The surface this binder covers lies mostly along helices of the target, where leucine and isoleucine side chains sit among lysines, with glutamates toward one edge and a short loop and the chain's start at the other. The target is an Xre/MbcA/ParS-like antitoxin toxin-binding domain protein from Flavobacteriaceae. The binder is a nanobody, a single antibody domain that reaches its target mainly through three loops, CDR1, CDR2 and CDR3. Structures and outcomes here were all computed, not measured, so whether any design really binds is unknown.

Target sequence: MQDLKKELIDLKKYGESVFEDKTNFEKWLKTKSKALGGITPESLLNSARGIQKVMDALGRIEHGILA

Starting binder sequence: QVQLQESGGGLVQAGGSLRLSCAASGSILGSLLTGWYRQAPGKQRELLASIILFNATDYADSVKDRFTISRDNAKNTVYLQINSLKPEDTAVYYCNSLTEEENDDLEDYWGQGTQVTVSS

Predicted starting complex, target first:
């Protein structure tokens, strides 16, 4: 089992920065995303690969590509 | 500031079950990750199960069909149900929470541990 603490810390900091609001970021994490195939971003956070997919989705939002 | 206290350990026969509790003095709803670890004498501490943010859970392969992590938000408590126990599960079990402080820093909190001893 991977210890994902560092990856999750990085994700939280980046996601809150992208949304500029902790509440809006948390709402996004709980909401099914078409860009992720109709699943919630939160459901991907139990693996390094899943965290990277969520990081990539945040990058698209930051650069103006809606997820 | 979060203080964590584990309970529910003890001596149990092989094949038995226990429910471990991790009571928190502060809210764990803001926790990024809450997890259960164990450490047997002479071994490294190992991560067994975690709750990530709101609902995502993960388990070590060695325990994934026997252990279940859960959280009761009203009681501010995280549980580990440990079933079909084997002597090799004998260890001190610790809960851990990565939690945001009032100044937005993430802090890593540990309980004191609860002993689980499984007799053959």
């Amino acid at each position: 089992m991977q210890d994902l603490k560092k990856e999750l810390i990085d994700l939280k900091k980046y996601g809150e920065s992208v949304f500029e609001d902790k509440t809006n970021f948390e709402k996004w994490l709980k909401t099914k995303s078409k860009a992720l195939g109709g699943i919630t971003p939160e459901s991907l956070l139990n693996s390094a690969r899943g965290i990277q997919k969520v990081m990539d989705a945040l990058g698209r939002i930051e650069h103006g590509i809606l997820a | 500031q979060v203080q964590l206290q584990e309970s529910g350990g003890g001596l149990v026969q092989a094949g038995g079950s226990l429910r471990l509790s991790c009571a928190a003095s502060g809210s764990i709803l803001g926790s990024l990750l809450t997890g259960w670890y164990r450490q047997a004498p002479g071994k490294q501490r190992e991560l067994l199960a975690s709750i990530i943010l709101f609902n995502a859970t993960d388990y070590a392969d060695s325990v994934k069909d026997r252990f279940t992590i859960s959280r009761d938000n009203a009681k501010n408590t995280v549980y580990l149900q440990i079933n079909s126990l084997k002597p090799e599960d004998t260890a001190v079990y610790y809960c851990n929470s990565l939690t945001e402080e009032e100044n937005d820093d993430l802090e890593d909190y540990w309980g004191q541990g609860t002993q689980v001893t499984v007799s053959s």

Residues were numbered sequentially along each chain as shown, not by an antibody scheme.

In the starting model, the binder's CDR1 placed L32 on the target's L8, I9 and K12, and L33 on K5 and L8. In CDR2, I52 packed against L8, L45 and N46, while F54 covered E26, K30 and E42. The backbones of F54 and N55 both hydrogen-bonded to E42. D58 lay against M1 and N46. In CDR3, E100 formed salt bridges with K12 and K22 but sat near the like-charged E16, L106 packed on I9 and K12, and D108 paired with K5. This was the first parent sequence.

## Design 1: N55D and E100L

Two swaps were made together, N55D in CDR2 and E100L in CDR3. The N55D/E100L variant's predicted engagement with the target likely fades, and by a large margin, so the parent sequence stayed. N55 had offered a backbone hydrogen bond to E42, and E100 had paired with K12 and K22. The model settled on no trustworthy placement for the variant. E100L did remove a negative charge facing two lysines, but the cause could not be pinned down.

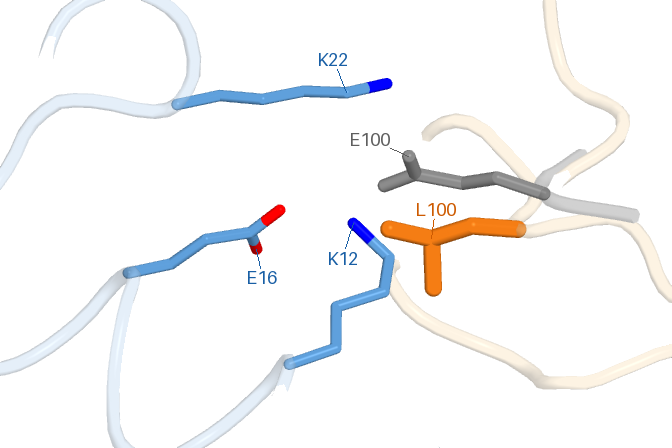
Close-up of E100L laid onto the earlier pose, with the old side chain gray, the new one orange and the target's K12, E16 and K22 blue. In every panel, a dashed line is a polar contact in that particular model; the description keeps to bonds found in a majority of the models.

## Design 2: L32V and D58L

This design paired L32V in CDR1 with D58L in CDR2. The L32V/D58L variant showed reduced predicted binding to the target, and the parent sequence was kept. L32 had packed on L8, I9 and K12, and D58 on M1 and N46. What replaced those contacts is unclear, because the modelled interface was not reliable. Both new side chains were hydrophobic, and nothing in the contacts explained the loss or tied it to one swap.

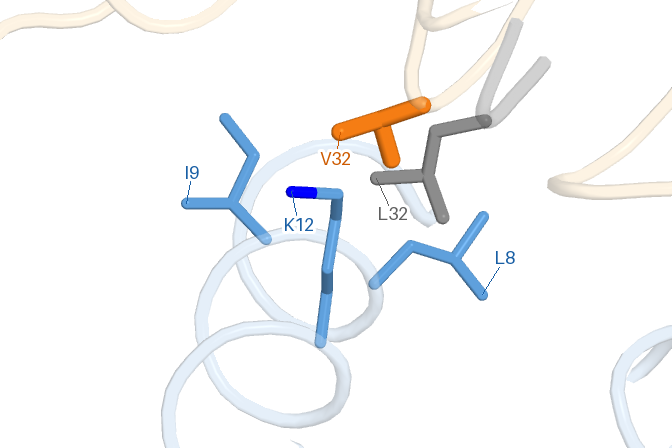
Close-up of L32V, with the target's L8, I9 and K12.

## Design 3: L33P, E100D, L106F and D108I

Four swaps went in at once: L33P in CDR1, and E100D, L106F and D108I in CDR3. The variant shows much poorer binding in the predictions, and the parent sequence stood. L33 had touched K5 and L8, E100 had paired with K12 and K22, L106 had covered I9 and K12, and D108 had held K5 by a salt bridge. No dependable pose emerged. One likely contributor was D108I, which took away the negative charge facing K5, though the four effects cannot be separated.

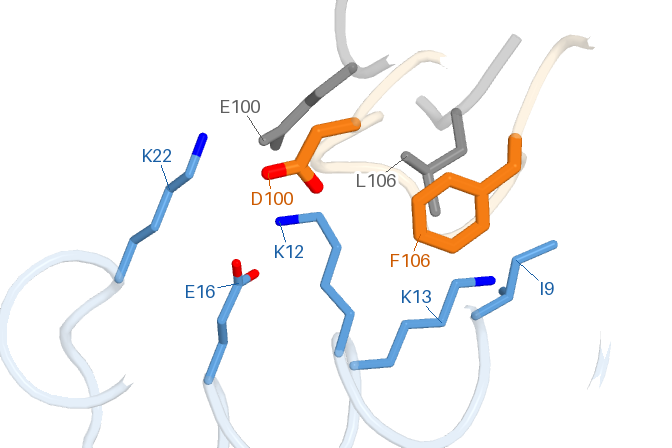
Close-up of E100D and L106F laid onto the earlier pose, with the target's I9, K12, K13, E16 and K22.

## Design 4: N55D and L106V

N55D returned, this time beside L106V in CDR3. Relative to the parent sequence, N55D/L106V probably binds about the same, so it was not carried forward. D55 kept the backbone hydrogen bond to E42 while bringing a like charge close to it. V106 still packed on I9 but no longer on K12. Elsewhere, F54 gained L29 and E100 packed on K12, while T57 lost its backbone hydrogen bond to N46. These small gains and losses may have offset one another.

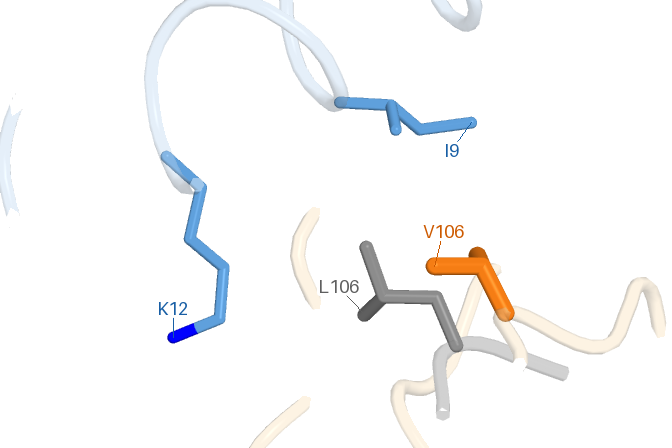
Close-up of L106V, with the target's I9 and K12.

## Design 5: N55D and T57R

Here N55D was joined by T57R, also in CDR2. In silico, the pair should leave affinity for the target about where it was, and the parent sequence remained. D55 again kept its backbone hydrogen bond to E42 despite the nearby like charge. T57 had made a backbone hydrogen bond to N46, whereas R57 had only marginal contact there. The lost bond perhaps contributed little to the predicted binding.

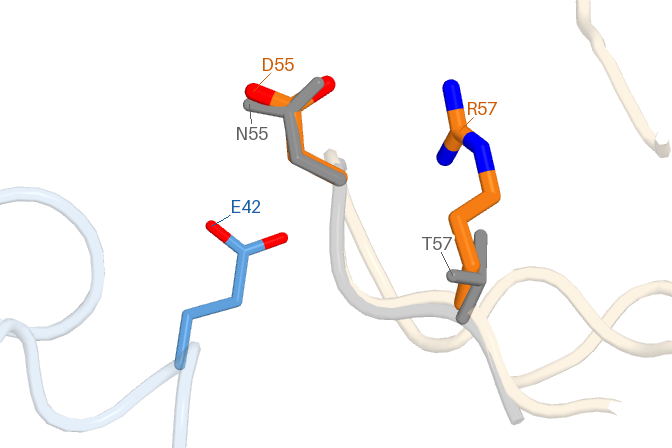
Close-up of N55D and T57R, with the target's E42.

## Design 6: I52L and F54W

Both swaps fell in CDR2: I52L and F54W. Modeling suggested that, upon I52L and F54W, the binder lost affinity for the target, so neither was kept. I52 had packed on L8, L45 and N46. F54 had lain across E26, K30 and E42, with its backbone hydrogen-bonded to E42. The new arrangement could not be placed with confidence. Tryptophan is bulkier than phenylalanine and may have fitted this spot less well, but I52L could equally have mattered.

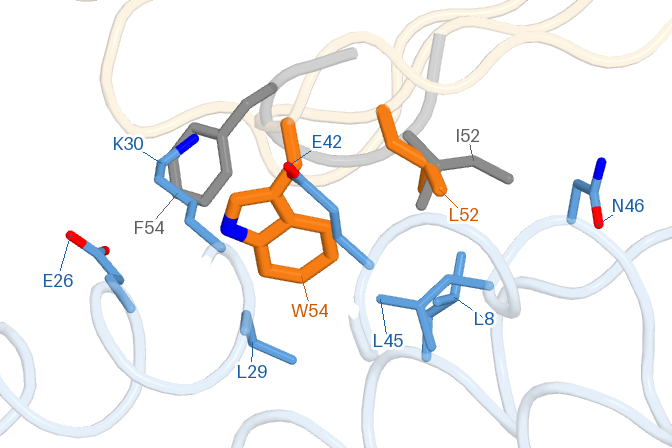
Close-up of I52L and F54W, with the target's L8, E26, L29, K30, E42, L45 and N46.

## Design 7: L32K and L106T

This design combined L32K in CDR1 with L106T in CDR3. The L32K/L106T variant's predicted engagement with the target likely fades, again strongly, and the parent sequence was retained. Both leucines had packed on I9 and K12, with L32 also reaching L8. The prediction gave no firm interface for the replacements. A plausible reason is that lysine brought a positive charge toward K12 while threonine made a hydrophobic spot more polar.

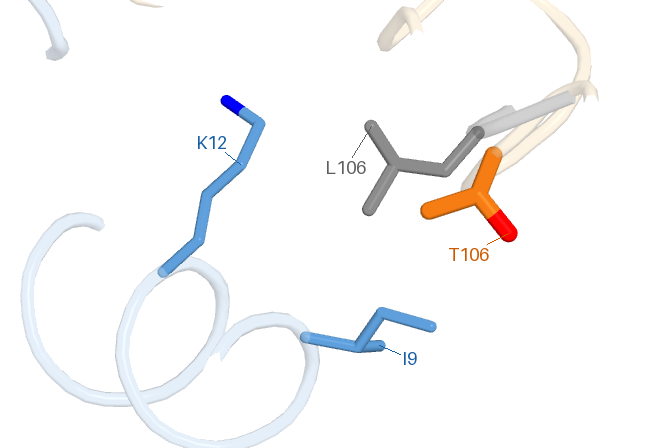
Close-up of L106T laid onto the earlier pose, with the target's I9 and K12.

## Design 8: D58L and L106V

Two swaps seen earlier in other company, D58L and L106V, were now tried together. The D58L/L106V variant showed improved predicted binding to the target and became the new parent sequence. D58 had packed on M1 and N46, and L58 kept both and added L4. V106 held on to I9 and K12. Y37 gained a hydrogen bond to D3, L47 packed on D3, and F54 reached L29. Leucine probably suited the hydrophobic side chains of M1 and L4 better than a charged aspartate did, though the pair was not separated.

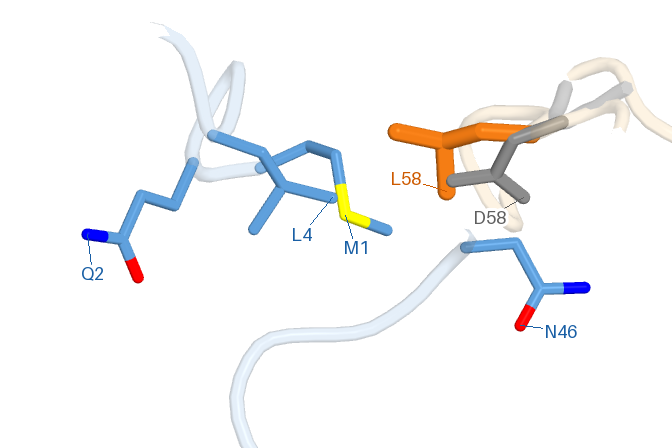
Close-up of D58L, with the target's M1, Q2, L4 and N46.

## Design 9: A56L

A single swap was made in CDR2, A56L. The A56L variant shows better binding in the predictions, and it was carried forward as the parent sequence. A56 had made only slight contact with E42. L56 packed on E42, L45 and N46, although L47 lost D3 and L58 lost L4. The larger hydrophobic side chain likely gained more by covering L45 than those losses cost. Because nothing else changed, the predicted gain belongs to this swap.

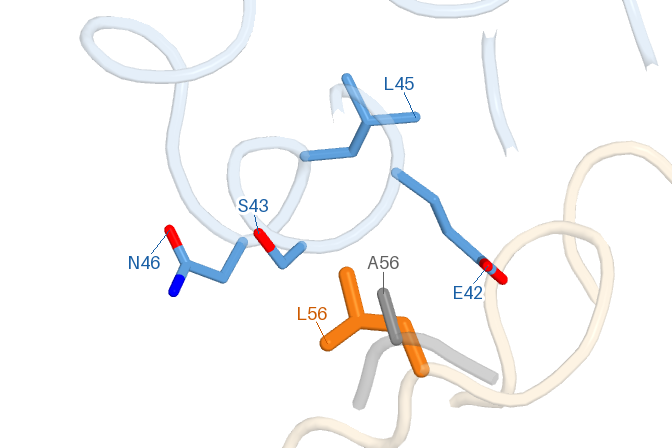
Close-up of A56L, with the target's E42, S43, L45 and N46.

## Design 10: L56M and L58M

Both CDR2 leucines were exchanged for methionine, as L56M and L58M. Relative to the parent sequence, L56M/L58M probably binds far worse, and the leucines stayed. M56 kept E42 and N46 but traded L45 for S43. M58 kept M1 and N46 and also touched L4. So large a predicted drop is not explained by these contacts, which were mostly preserved.

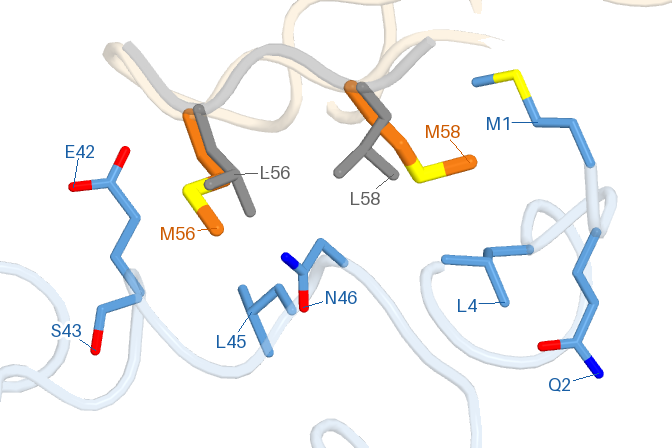
Close-up of L56M and L58M, with the target's M1, Q2, L4, E42, S43, L45 and N46.

## Design 11: L32W, S50V, F54I and E100S

Four swaps were spread over the three loops: L32W, S50V, F54I and E100S. In silico, the set should markedly lower affinity for the target, and the parent sequence was unchanged. L32 had packed on I9 and K12, S50 had scarcely met M1, F54 had covered E26, L29, K30 and E42, and E100 had paired with K12 and K22. The variant's own contacts were too uncertain to read. Isoleucine's smaller, non-aromatic side chain may have covered less than F54 did, but the swaps cannot be told apart.

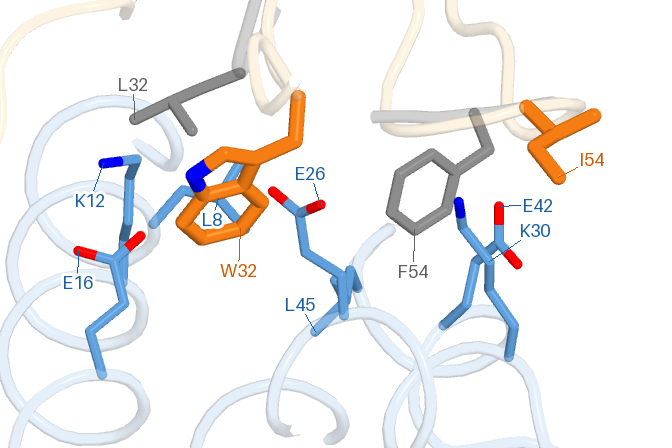
Close-up of L32W and F54I, with the target's L8, K12, E16, E26, K30, E42 and L45.

## Design 12: I52L and F54D

I52L came back, now with F54D beside it in CDR2. Modeling suggested that, upon I52L and F54D, the binder lost a great deal of affinity for the target, and the parent sequence held. The binder shifted on the surface. L52 packed on L8 and K12 instead of L8 and L45. D54 formed a salt bridge with K22 but sat near the like-charged E26, and F54's broad packing was gone. L53 moved from L45 to K22, F25 and E26, the N55 backbone bond to E42 broke, and L56 lost N46. The new salt bridge probably did not repay the lost hydrophobic cover.

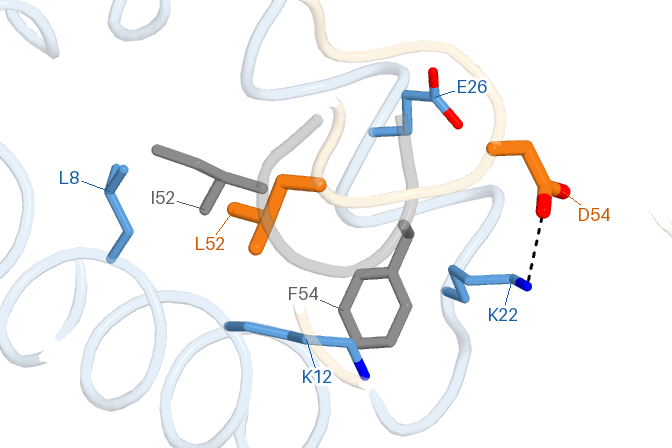
Close-up of I52L and F54D, with the old binder laid onto the new pose and the target's L8, K12, K22 and E26.

## Design 13: L32W, L53R, D104V and V106S

The swaps were L32W in CDR1, L53R in CDR2, and D104V and V106S in CDR3. The variant's predicted engagement with the target likely fades, by a wide margin, and none of the four was kept. W32 packed on K12, F25, L29 and L45, and R53 formed a salt bridge with E26. Against that, D104's backbone hydrogen bond to K12 vanished, S106 left I9 and K12 for a faint touch on K5, and F54 lost E26, L29 and its backbone bond to E42. Polar serine was likely a poor substitute for valine beside I9.

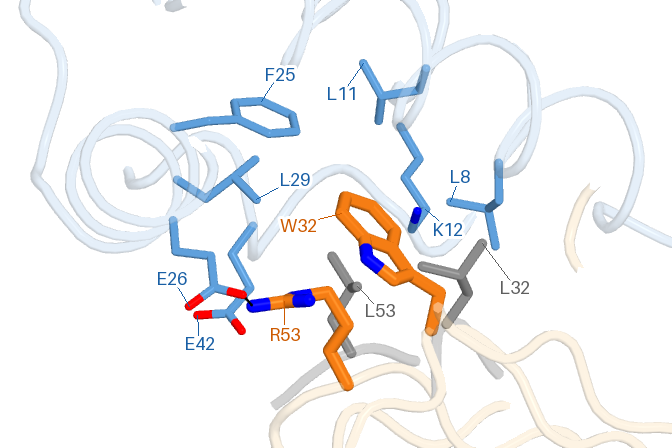
Close-up of L32W and L53R, with the target's L8, L11, K12, F25, E26, L29 and E42.

## Design 14: L56K, L58N, E101F and D105P

This set joined L56K and L58N in CDR2 with E101F and D105P in CDR3. The variant showed strongly reduced predicted binding to the target, leaving the parent sequence in place. L56 had packed on E42, L45 and N46, and L58 on M1 and N46, while E101 and D105 had no lasting contact with the target. The modelled pose was too doubtful to interpret. Polar side chains in place of two leucines probably suited L45 and M1 poorly, but the CDR3 swaps may also have contributed.

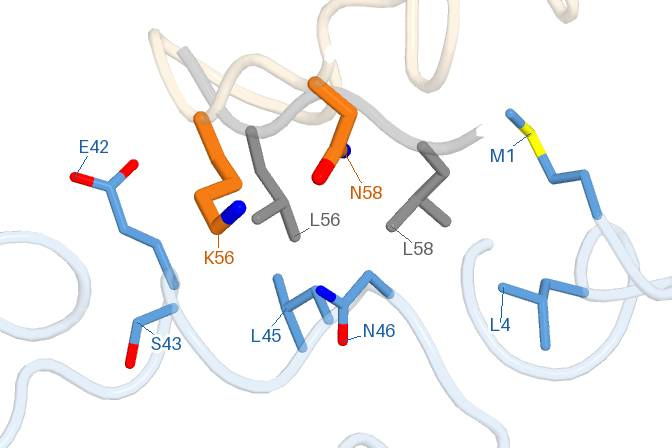
Close-up of L56K and L58N, with the target's M1, L4, E42, S43, L45 and N46.

## Design 15: L32I and D108E

Two conservative swaps were paired, L32I in CDR1 and D108E in CDR3. The L32I/D108E variant shows poorer binding in the predictions, so the parent sequence was kept. I32 packed on L8 as well as I9 and K12. E108 kept the salt bridge with K5 but not the packing. L53 gained K12 and lost L45, F54 gained F25 and lost K30, D104 gained a backbone hydrogen bond to K13, and L33 lost L8. With contacts both won and lost, the cause remained unclear.

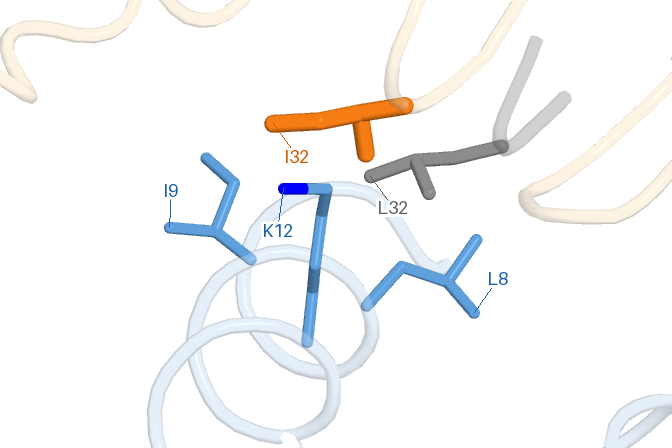
Close-up of L32I, with the target's L8, I9 and K12.

## Design 16: S50Y, I52R, L56F and D108E

D108E appeared again, with S50Y, I52R and L56F in CDR2. Relative to the parent sequence, this set probably binds far worse, and it was set aside. S50 had grazed M1, I52 had packed on L8 and L45, L56 had covered E42, L45 and N46, and D108 had paired with K5. No believable interface replaced them. I52R probably hurt by putting a charge where a hydrophobic side chain had met two leucines, though it was one change of four.

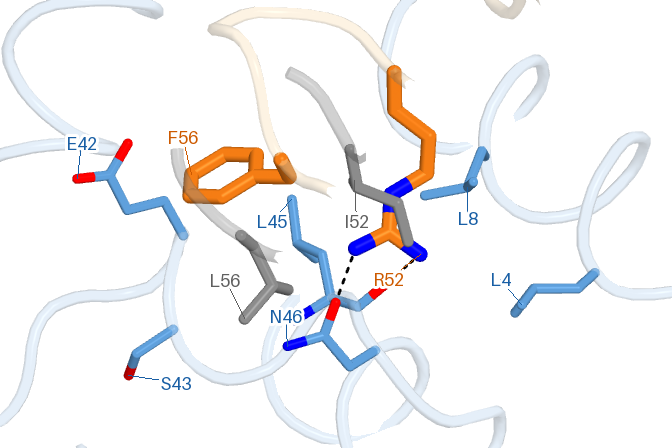
Close-up of I52R and L56F, with the target's L4, L8, E42, S43, L45 and N46.

## Design 17: F54Y, N55K, L58T and L98I

Three CDR2 swaps, F54Y, N55K and L58T, were joined by L98I in CDR3. In silico, the combination should lower affinity for the target substantially, and the parent sequence survived. F54 had spread over E26, L29, K30 and E42, N55 had its backbone bond to E42, L58 had met M1 and N46, and L98 had packed on K5 and I9. The new contacts could not be modelled reliably. L58T, which put a smaller, more polar side chain near M1, may have contributed.

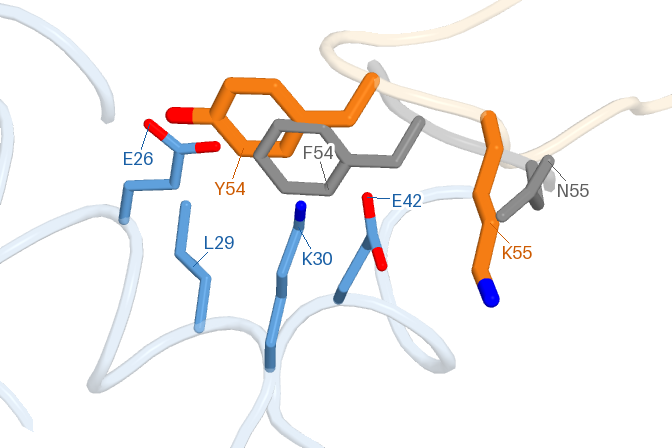
Close-up of F54Y and N55K, with the target's E26, L29, K30 and E42.

## Design 18: L29A, L32V, N55D and E100L

The swaps were L29A and L32V in CDR1, N55D in CDR2 and E100L in CDR3. Modeling suggested that, upon these four swaps, the binder gained affinity for the target, and the set was carried forward. Position 29 had no steady contact before or after. V32 packed on L8, I9 and K12. D55 lost the backbone bond to E42 and sat near E26 and E42, but formed a salt bridge with K30. L100 gave up the salt bridges with K12 and K22, and the nearby like charge of E16, to pack on K12 and K13. F54 gained F25 and lost K30, while L33 lost L8 and L53 lost L45. The new K30 salt bridge may have helped, but no single swap can be credited.

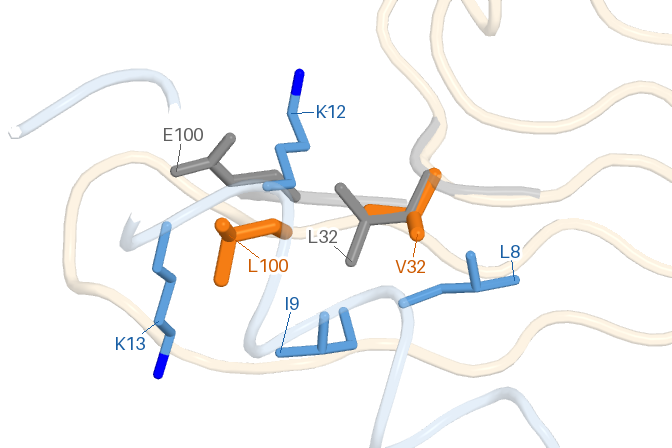
Close-up of L32V and E100L, with the old binder laid onto the new pose and the target's L8, I9, K12 and K13.

## The best design

The last design was the best overall, and it was predicted to bind far better than the starting sequence. It carried L29A, L32V, N55D, A56L, D58L, E100L and L106V.

Final binder sequence: QVQLQESGGGLVQAGGSLRLSCAASGSIAGSVLTGWYRQAPGKQRELLASIILFDLTLYADSVKDRFTISRDNAKNTVYLQINSLKPEDTAVYYCNSLTLEENDDVEDYWGQGTQVTVSS

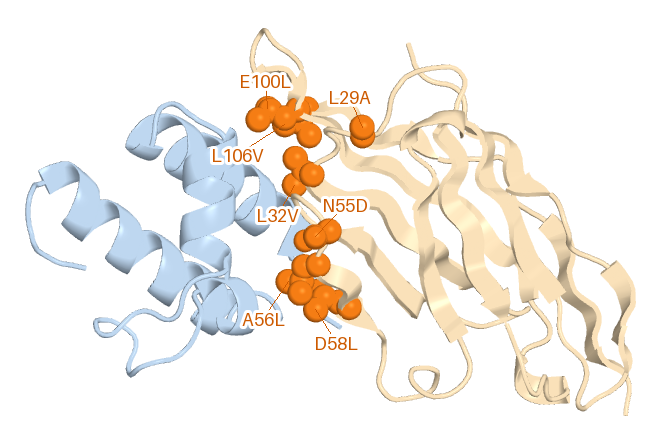
The whole final complex, with the target pale blue, the binder pale orange and the side chains that differ from the start shown as orange spheres.

## What this target wants from a binder

The predictions favor a mostly hydrophobic interface held at its edges by a few charged or polar contacts. The clearest lesson is at 56, where leucine over E42 and L45 gained on its own. Leucine at 58 also looks favorable near M1 and N46, although D58L lost once beside L32V, and methionine, asparagine and threonine there appeared only in losing sets.

Position 54 favors phenylalanine against F25, E26 and L29: tryptophan, isoleucine, aspartate and tyrosine all came with losses, always alongside other swaps. Isoleucine at 52, over L8 and L45, likewise has no successful replacement. Positions 32 and 106 favor modest hydrophobic side chains near I9. Valine served at both in the final design, while lysine or tryptophan at 32, and threonine, serine or phenylalanine at 106, came only with losses.

Aspartate at 108 is worth keeping for its salt bridge with K5. Glutamate preserved that bridge in one model, yet both sets containing it lost. N96, which hydrogen-bonds to K5, was never varied.

Positions 55 and 100 depend on their surroundings. N55D and E100L lost heavily together in the first parent sequence, yet both belonged to the final gain, with D55 facing K30 and L100 lying on K12 and K13. What to avoid, by these predictions, is polar or charged side chains over L8, I9, L45 and M1, and the assumption that a swap will behave the same in every parent sequence.